User: How can a nanobody grip a site that mixes strand backbone, hydrophobic side chains and charges? The target is a BPL/LPL catalytic domain-containing protein from Planctomycetota.

Target: MTNDTCLPPAEVLIDHLPMDGAFNMALDEALLELAAEREHSIVRIYRWSEPTVSLGCFQARTGPVPPQFRSLPTVRRLSGGGAILHDQELTYSVVLPAQHAARHNPSGLYATVHGALIRLLGDCGAAALLRADHDVRLAAIRDAANAATPPANAEPFLCFLRGDPNDVVHGTGSKIIGSAQRRRRGVILQHGSILLRTSALAADLPGIQDLVPNFLLAEFTERLPAAVAAAVADRWTVRDVTAAELQRAEDIRGRSA

Starting nanobody: DVQLVESGGGLVQAGGSLRVSCAASGRTSIIAIMGWFRQAPGKEREFVAAIIWFDGKTYYADSVKGRFTISRDSAKNTVYLQMNSLKPEDTAVYYCAASNTYDPRSLSREDFYNYWGQGTQVTVSS

Here is the predicted structure of the unmutated complex.
């Protein structure tokens, strides 16, 4: 299985402008579809042109949309999970070809990418860790002082208000990065939201800059594409989105209209 | 595309110093690596130094290590080569090069670089 120990190269797409949610989701889907024909990974860092709610691919009938979100554009992701508010954030996306070693442990890709992001956050002044590691620390503290069983809670609409072992959290427990996957015939799409600042529409979700006032955001943003690429490849090429990729995304938008 | 323009070449006495610059323009966001090569009369073009754009790590040919320093100014999209303790054998046309590819095992290869400047002459007199 010699190809299972190799990392295919990556291509890092330059994203010049924030785009609307329909385009962002269509391009993620286009890249996932094209990956069946490719032998390289794709990395994309992107922004949203307006506050937008994205719903997981199976998210339905979970209750009414909270009033503050009802007037927002809403899109559906290819990936699972709950609703995400895209506002004051950066989104990363990786698409891995079928020959990528992550196919043998797709759930491990969360820790792999989030580990690289945690290291970059640390270099830029923000201490963060995986929720699983944070919960181990809290359990040790509770065992030393006192133990209590927390009550069951209703599931919140925004998935950033819910916990997952692979979430990236600040030391306070606040979730600052969350990711979801879609798998298709060995190809993996993983994308995630990186909260930069509190949104006026979700005042109970602090971002990195709220938690770390001296955070080096410019350095973080400059290094972010390379940090994600280095998590999935040992070499990469930087390029624009191709006309073919854009055409495929436009075709997908036409199917949804 | 990416345009590279060198400046700062000239004549210098052996033992002296000189700084050459390379300004990048155009679609500079695709630059992953910038480097310097040189070509003496009648010789093949050879690697001098490279700098990784995203983290600032530097690499040098053995013949210049300890004497030359590559550095960058990200805001100006400019790379510099500070050349100290110059020798007559450093006489060459110095070329700026850039690659849109990060591959740390290929930094010294001429064919790894996609974009090239026109070169600037450095002459070291004895």
């Amino acid at each position: 299985m010699t190809n299972d120990t190799c990392l295919p190269p990556a291509e890092v797409l330059i994203d010049h402008l924030p785009m609307d949610g329909a385009f962002n989701m269509a391009l993620d889907e286009a890249l996932l579809e094209l990956a069946a024909e490719r032998e390289h990974s794709i990395v994309r860092i992107y922004r949203w042109s307006e506050p937008t709610v994205s719903l997981g691919c199976f998210q339905a009938r979970t209750g009414p949309v909270p009033p503050q979100f009802r007037s927002l554009p809403t899109v559906r992701r290819l990936s699972g999970g709950g609703a995400i508010l895209h506002d004051q954030e950066l989104t990363y996306s990786v698409v891995l070809p079928a020959q990528h070693a992550a196919r043998h442990n797709p759930s491990g890709l969360y820790a792999t990418v989030h580990g690289a992001l945690i290291r970059l956050l640390g270099d830029c002044g923000a201490a963060a860790l995986l929720r699983a590691d944070h919960d181990v620390r809290l359990a040790a503290i509770r065992d030393a002082a006192n133990a209590a069983t927390p009550p069951a809670n209703a599931e919140p609409f925004l998935c950033f208000l819910r916990g997952d072992p692979n979430d990236v959290v600040h030391g306070t427990g606040s979730k600052i990065i969350g990711s979801a996957q879609r798998r298709r015939r060995g190809v993996i799409l993983q994308h995630g939201s990186i909260l930069l600042r509190t949104s006026a529409l979700a005042a109970d979700l602090p971002g990195i800059q709220d938690l770390v006032p001296n955070f080096l955001l410019a350095e973080f943003t400059e290094r972010l594409p390379a940090a994600v690429a280095a998590a999935v490849a040992d070499r990469w090429t930087v390029r624009d989105v191709t006309a073919a990729e854009l055409q495929r995304a436009e075709d997908i938008r036409g199917r949804s209209a | 595309d990416v345009q590279l323009v060198e400046s700062g070449g000239g004549l210098v006495q052996a033992g002296g110093s000189l700084r050459v610059s390379c300004a990048a323009s155009g679609r500079t966001s695709i630059i992953a690596i910038m480097g310097w090569f040189r070509q003496a009369p009648g010789k093949e073009r050879e690697f001098v130094a490279a700098i990784i754009w995203f983290d600032g790590k530097t690499y040098y040919a053995d013949s210049v290590k300890g004497r030359f320093t590559i550095s960058r100014d990200s805001a100006k999209n400019t790379v510099y080569l500070q050349m100290n303790s110059l020798k007559p054998e450093d006489t060459a046309v110095y070329y700026c090069a850039a690659s849109n590819t990060y591959d740390p095992r290929s930094l010294s290869r001429e064919d790894f670089y996609n974009y090239w400047g026109q070169g600037t002459q450095v002459t070291v007199s004895s």

Expert: It has to replace the water around polar groups with hydrogen-bond partners while fitting the nonpolar surface. All structures and binding effects here are computed, not measured. Numbering is sequential along each chain, with no antibody scheme.

User: In the binder's CDR1, S29 grazes target I14 and H16, both grazes joined by one on V238, while I30 rests on I14 and V238. Is predicted binding lower or higher after S29G with I30P?

Expert: Much lower. Both positions retain contact only with V238, although binder W53 gains a hydrogen bond to target E222. Lost I14 packing or an altered loop shape may be responsible.

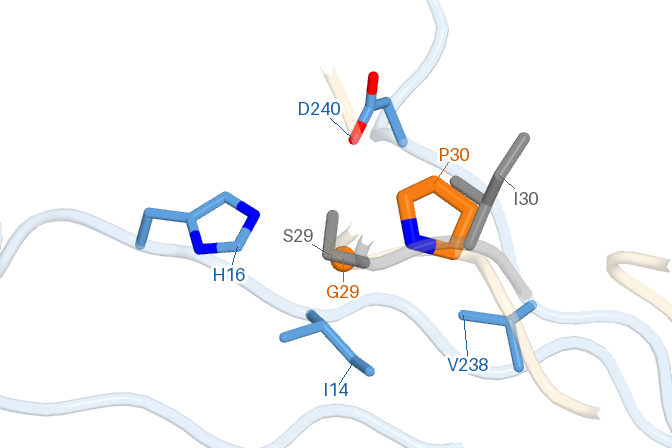
S29G and I30P near target I14, H16, V238 and D240, with old side chains gray, new ones orange and target residues blue. These views use one predicted model apiece and draw its polar contacts as dashes; the discussion ignores those that don't recur across predictions.

User: CDR2's F54 lies against target A226 and W236. If we swap in F54K, does the modelled hold change?

Expert: Yes, it loses much of its hold. Lysine lies against target E222 instead, probably leaving a hydrophobic patch uncovered.

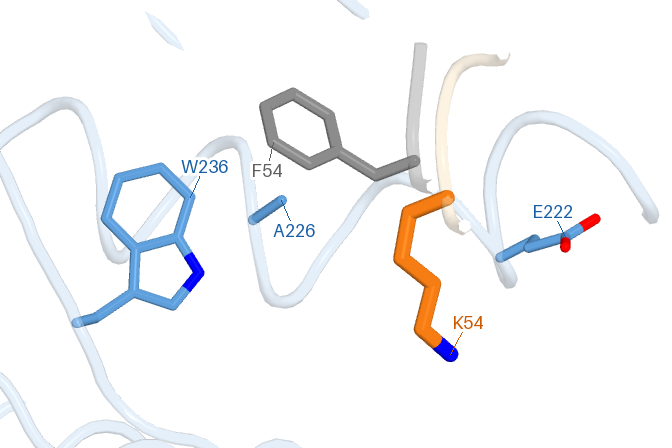
F54K with target E222, A226 and W236.

User: CDR3's T101 hydrogen-bonds to target T237. Is the T101E mutant predicted to be the better binder?

Expert: No, predicted worse. Glutamate only brushes target W236 and T237. A long, charged side chain seems a poor fit beside this strand.

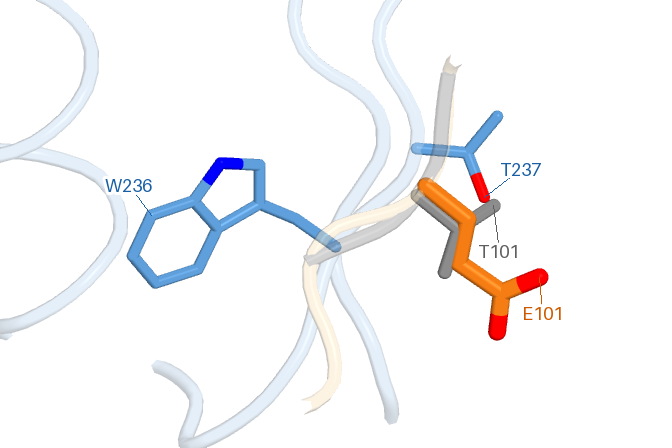
T101E with target W236 and T237.

User: Binder D103 sits against target R235. Would D103S help or hurt the predicted interaction?

Expert: Hurt. Serine hardly reaches R235, and the lost negative charge may also matter beside an arginine.

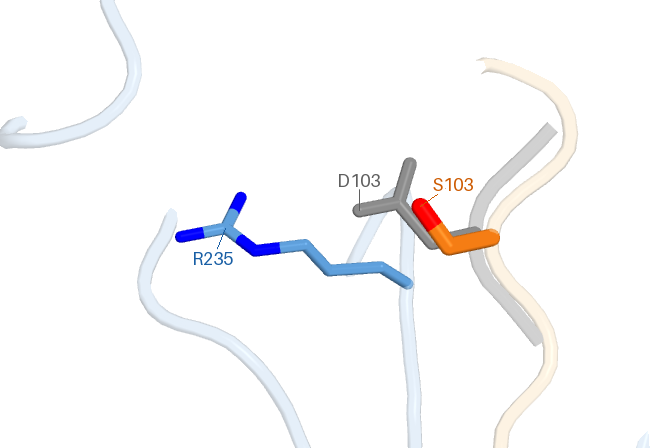
D103S with target R235.

User: Next to D103, binder P104 skims target D234. If D103R and P104Y were the only differences from the parent sequence, would computed binding remain the same?

Expert: No, it would drop sharply, and no reliable bound arrangement emerges. Repulsion from R235 or losing proline's rigidity could each contribute.

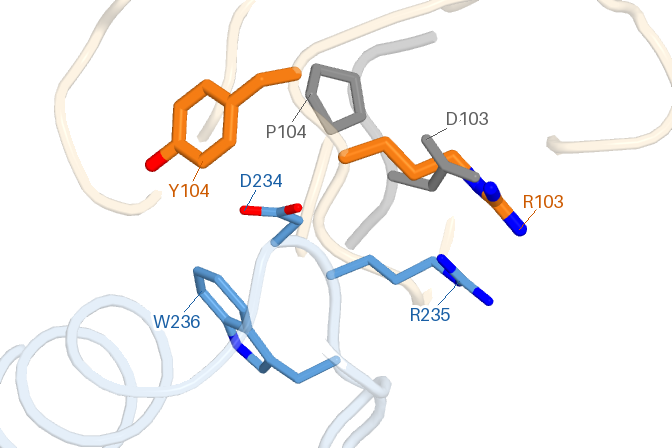
D103R and P104Y with target D234, R235 and W236.

User: Back to binder I30, on target I14 and V238. Is the I30L mutant expected to outperform the parent sequence?

Expert: Yes, it outperforms, and becomes the parent sequence. Leucine touches the same residues, so the contact partners don't explain the gain. Branching farther from the backbone may give a closer fit.

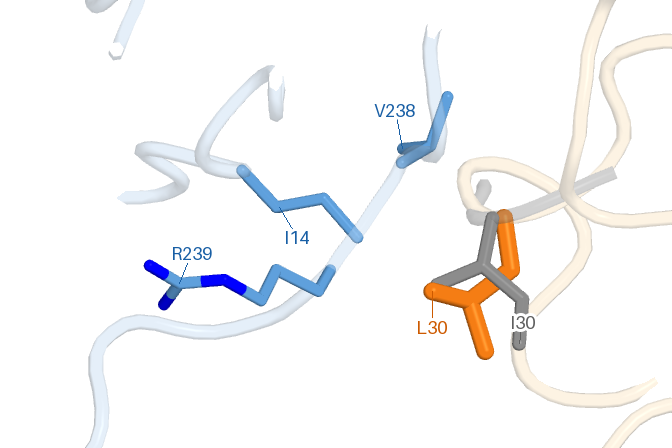
I30L with target I14, V238 and R239.

User: Binder T101 bonds to target T237, while Y102 lies on target W236 and shares a backbone hydrogen bond with it. Is predicted binding lower or higher after T101L with Y102V?

Expert: Much lower. L101 rests on T237, and V102 keeps both kinds of W236 contact. Binder S74 gains a hydrogen bond to target E222, but L30 leaves V238. Losing the aromatic ring may unsettle the fit, though leucine could share the blame.

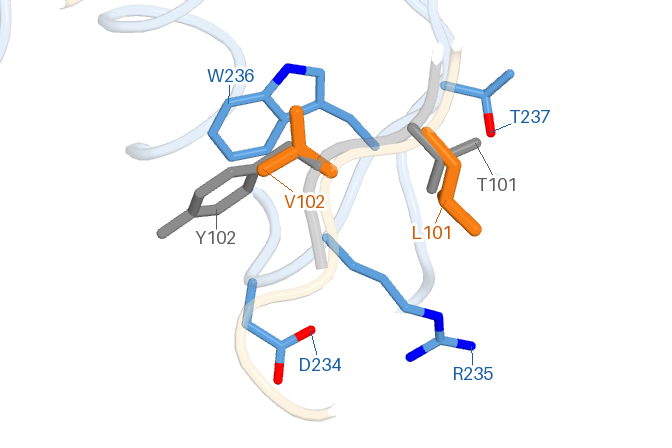
T101L and Y102V with target D234, R235, W236 and T237.

User: CDR3's R109 makes no lasting target contact. If we swap in R109E, does the modelled hold change?

Expert: Yes, it weakens. Glutamate makes no lasting contact either, so any explanation is indirect, perhaps loop shape or longer-range electrostatics.

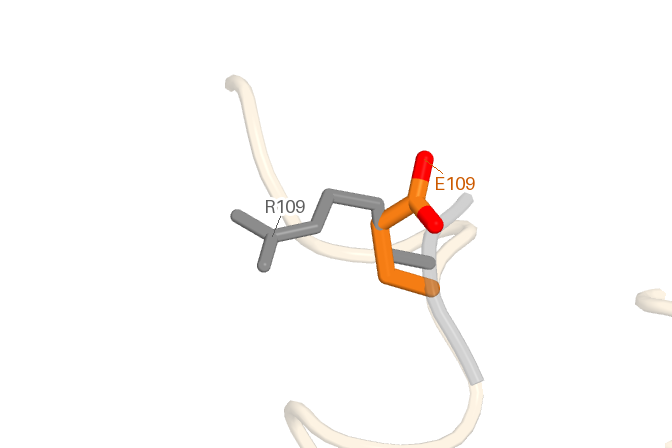
R109E, with no target residue close enough to draw.

User: Binder F54 now rests on target A226, T101 bonds to T237, and F112 has no stable target contact. Is the mutant with F54W, T101V and F112L predicted to be the better binder?

Expert: Yes, predicted better, and all three mutations carry forward. W54 covers A226 and W236, V101 trades the hydrogen bond for packing on T237, and L112 stays off the interface. The larger ring plausibly suits that patch, and valine preserves threonine's shape, but none can be credited alone.

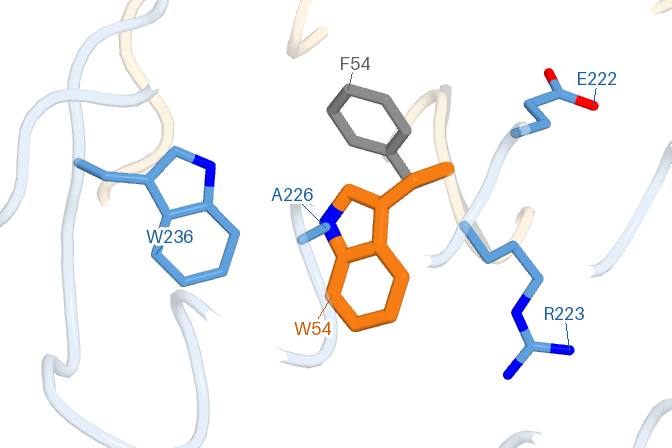
F54W with target E222, R223, A226 and W236.

User: Binder R27 forms a salt bridge with target D240, and L30 covers I14 and V238. Would R27K with L30V help or hurt the predicted interaction?

Expert: Hurt. Lysine keeps the bridge, but valine reaches only I14. Binder W54 gains contact with target R223, and binder R105 bridges to target D234, without making up the loss. The shorter valine is a likely cause, though it isn't isolated.

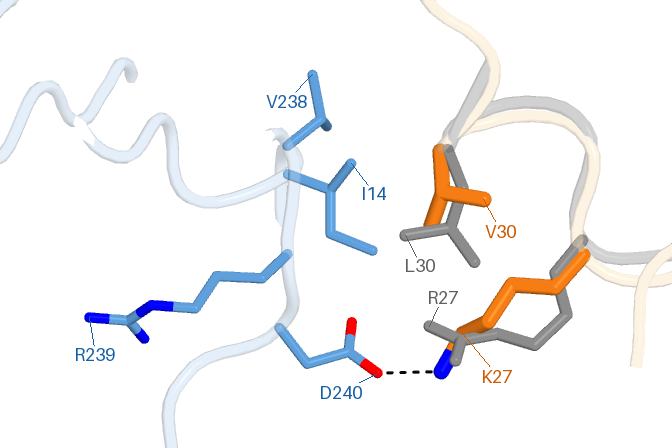
R27K and L30V with target I14, V238, R239 and D240.

User: Neither I52 in CDR2 nor E110 in CDR3 consistently touches the target. If I52A and E110R were the only differences from the parent sequence, would computed binding remain the same?

Expert: No, it would increase, so both join the parent sequence. Neither new residue makes a lasting contact, but W54 now also lies against target A227. Alanine might let CDR2 settle differently, or the charge reversal might help from a distance.

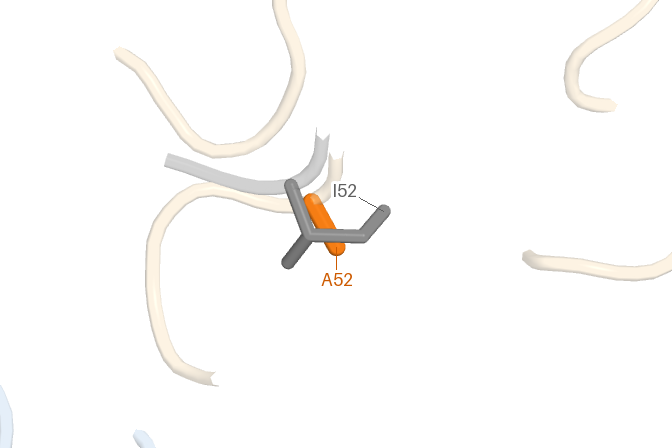
I52A, with no target residue close enough to draw.

User: Binder W53 hydrogen-bonds to target E222, Y102 holds W236, and S106 has no regular target contact. Is the mutant with W53H, Y102V and S106D expected to outperform the parent sequence?

Expert: No, it underperforms badly. H53 only grazes E222, which forms a salt bridge with binder R72. V102 keeps its W236 contacts and D106 stays clear, but W54 loses target A227 and A230. Y102V again features in a large loss, which makes it a suspect without isolating it.

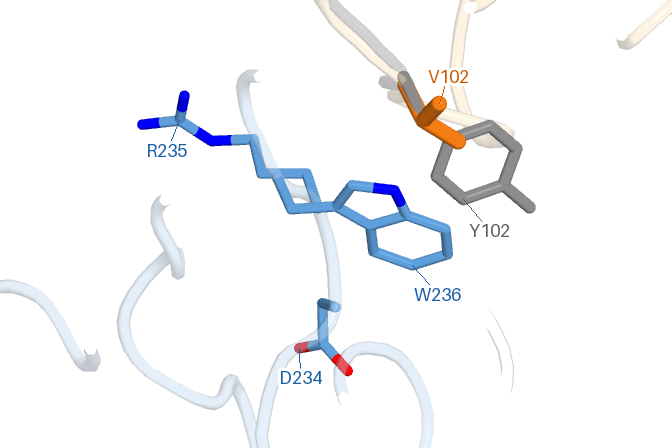
Y102V with target D234, R235 and W236.

User: Is predicted binding lower or higher after W53Q alone, at the binder position bonded to target E222?

Expert: Neither; it is essentially the same, and the parent sequence stays. Glutamine makes no lasting contact, while R72 again bridges to E222. The tryptophan's bond seems dispensable, perhaps because that bridge compensates.

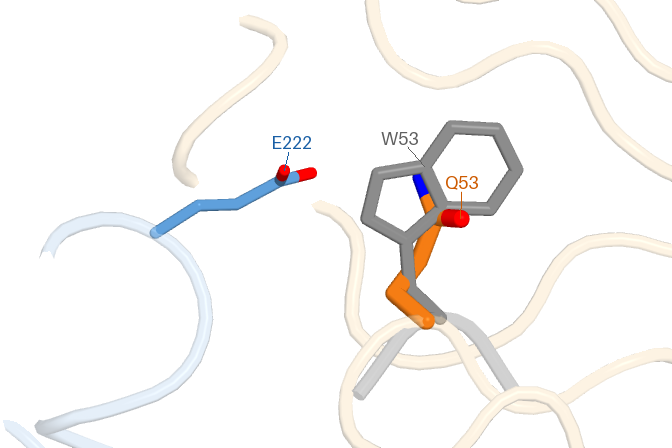
W53Q with target E222.

User: Binder Y102 meets target W236 through both packing and a backbone bond. If we swap in Y102K, does the modelled hold change?

Expert: Yes, it loses a great deal, and the complex can't be placed with confidence. Lysine could make the same backbone bond, so the side chain appears to matter. Together with the valine mutants, this suggests a need for a broad ring.

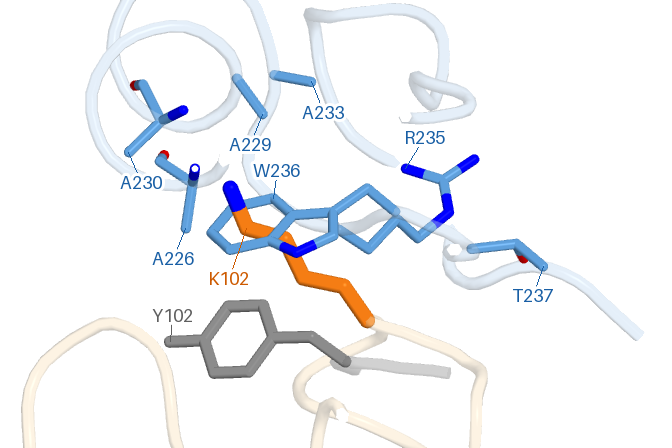
Y102K laid onto the parent sequence's pose, with target A226, A229, A230, A233, R235, W236 and T237.

User: Which design comes out best overall?

Expert: The one carrying I30L, I52A, F54W, T101V, E110R and F112L. It is predicted to bind far better than the start, with a confidently modelled interface.

Final nanobody: DVQLVESGGGLVQAGGSLRVSCAASGRTSLIAIMGWFRQAPGKEREFVAAIAWWDGKTYYADSVKGRFTISRDSAKNTVYLQMNSLKPEDTAVYYCAASNVYDPRSLSRRDLYNYWGQGTQVTVSS

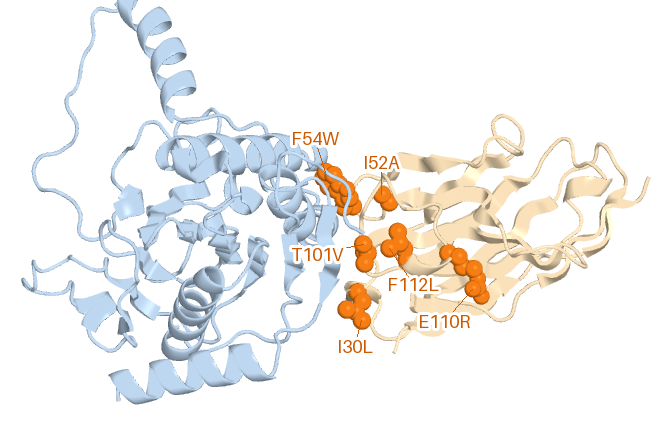
The final complex, with the target pale blue, the binder pale orange and side chains that differ from the start as orange spheres.

User: What does this target want from a binder?

Expert: The predictions favor CDR3 running along the target's strand, with backbone hydrogen bonds from N100 to V238 and from Y102 to W236. They favor tyrosine at binder position 102, compact threonine or valine at 101, and aspartate at 103 beside target R235.

Around that core, they favor a large aromatic at 54, where tryptophan covers target A226, A227, A230 and W236 and makes a backbone hydrogen bond with R223. Leucine at 30 spans target I14 and V238, and a positive side chain at 27 pairs with D240. Position 53 tolerates glutamine.

They disfavor lysine at 54 or 102, glutamate at 101 or 109, and serine at 103. Proline or valine at 30, valine at 102 and arginine at 103 also look risky, though each appears only alongside other mutations.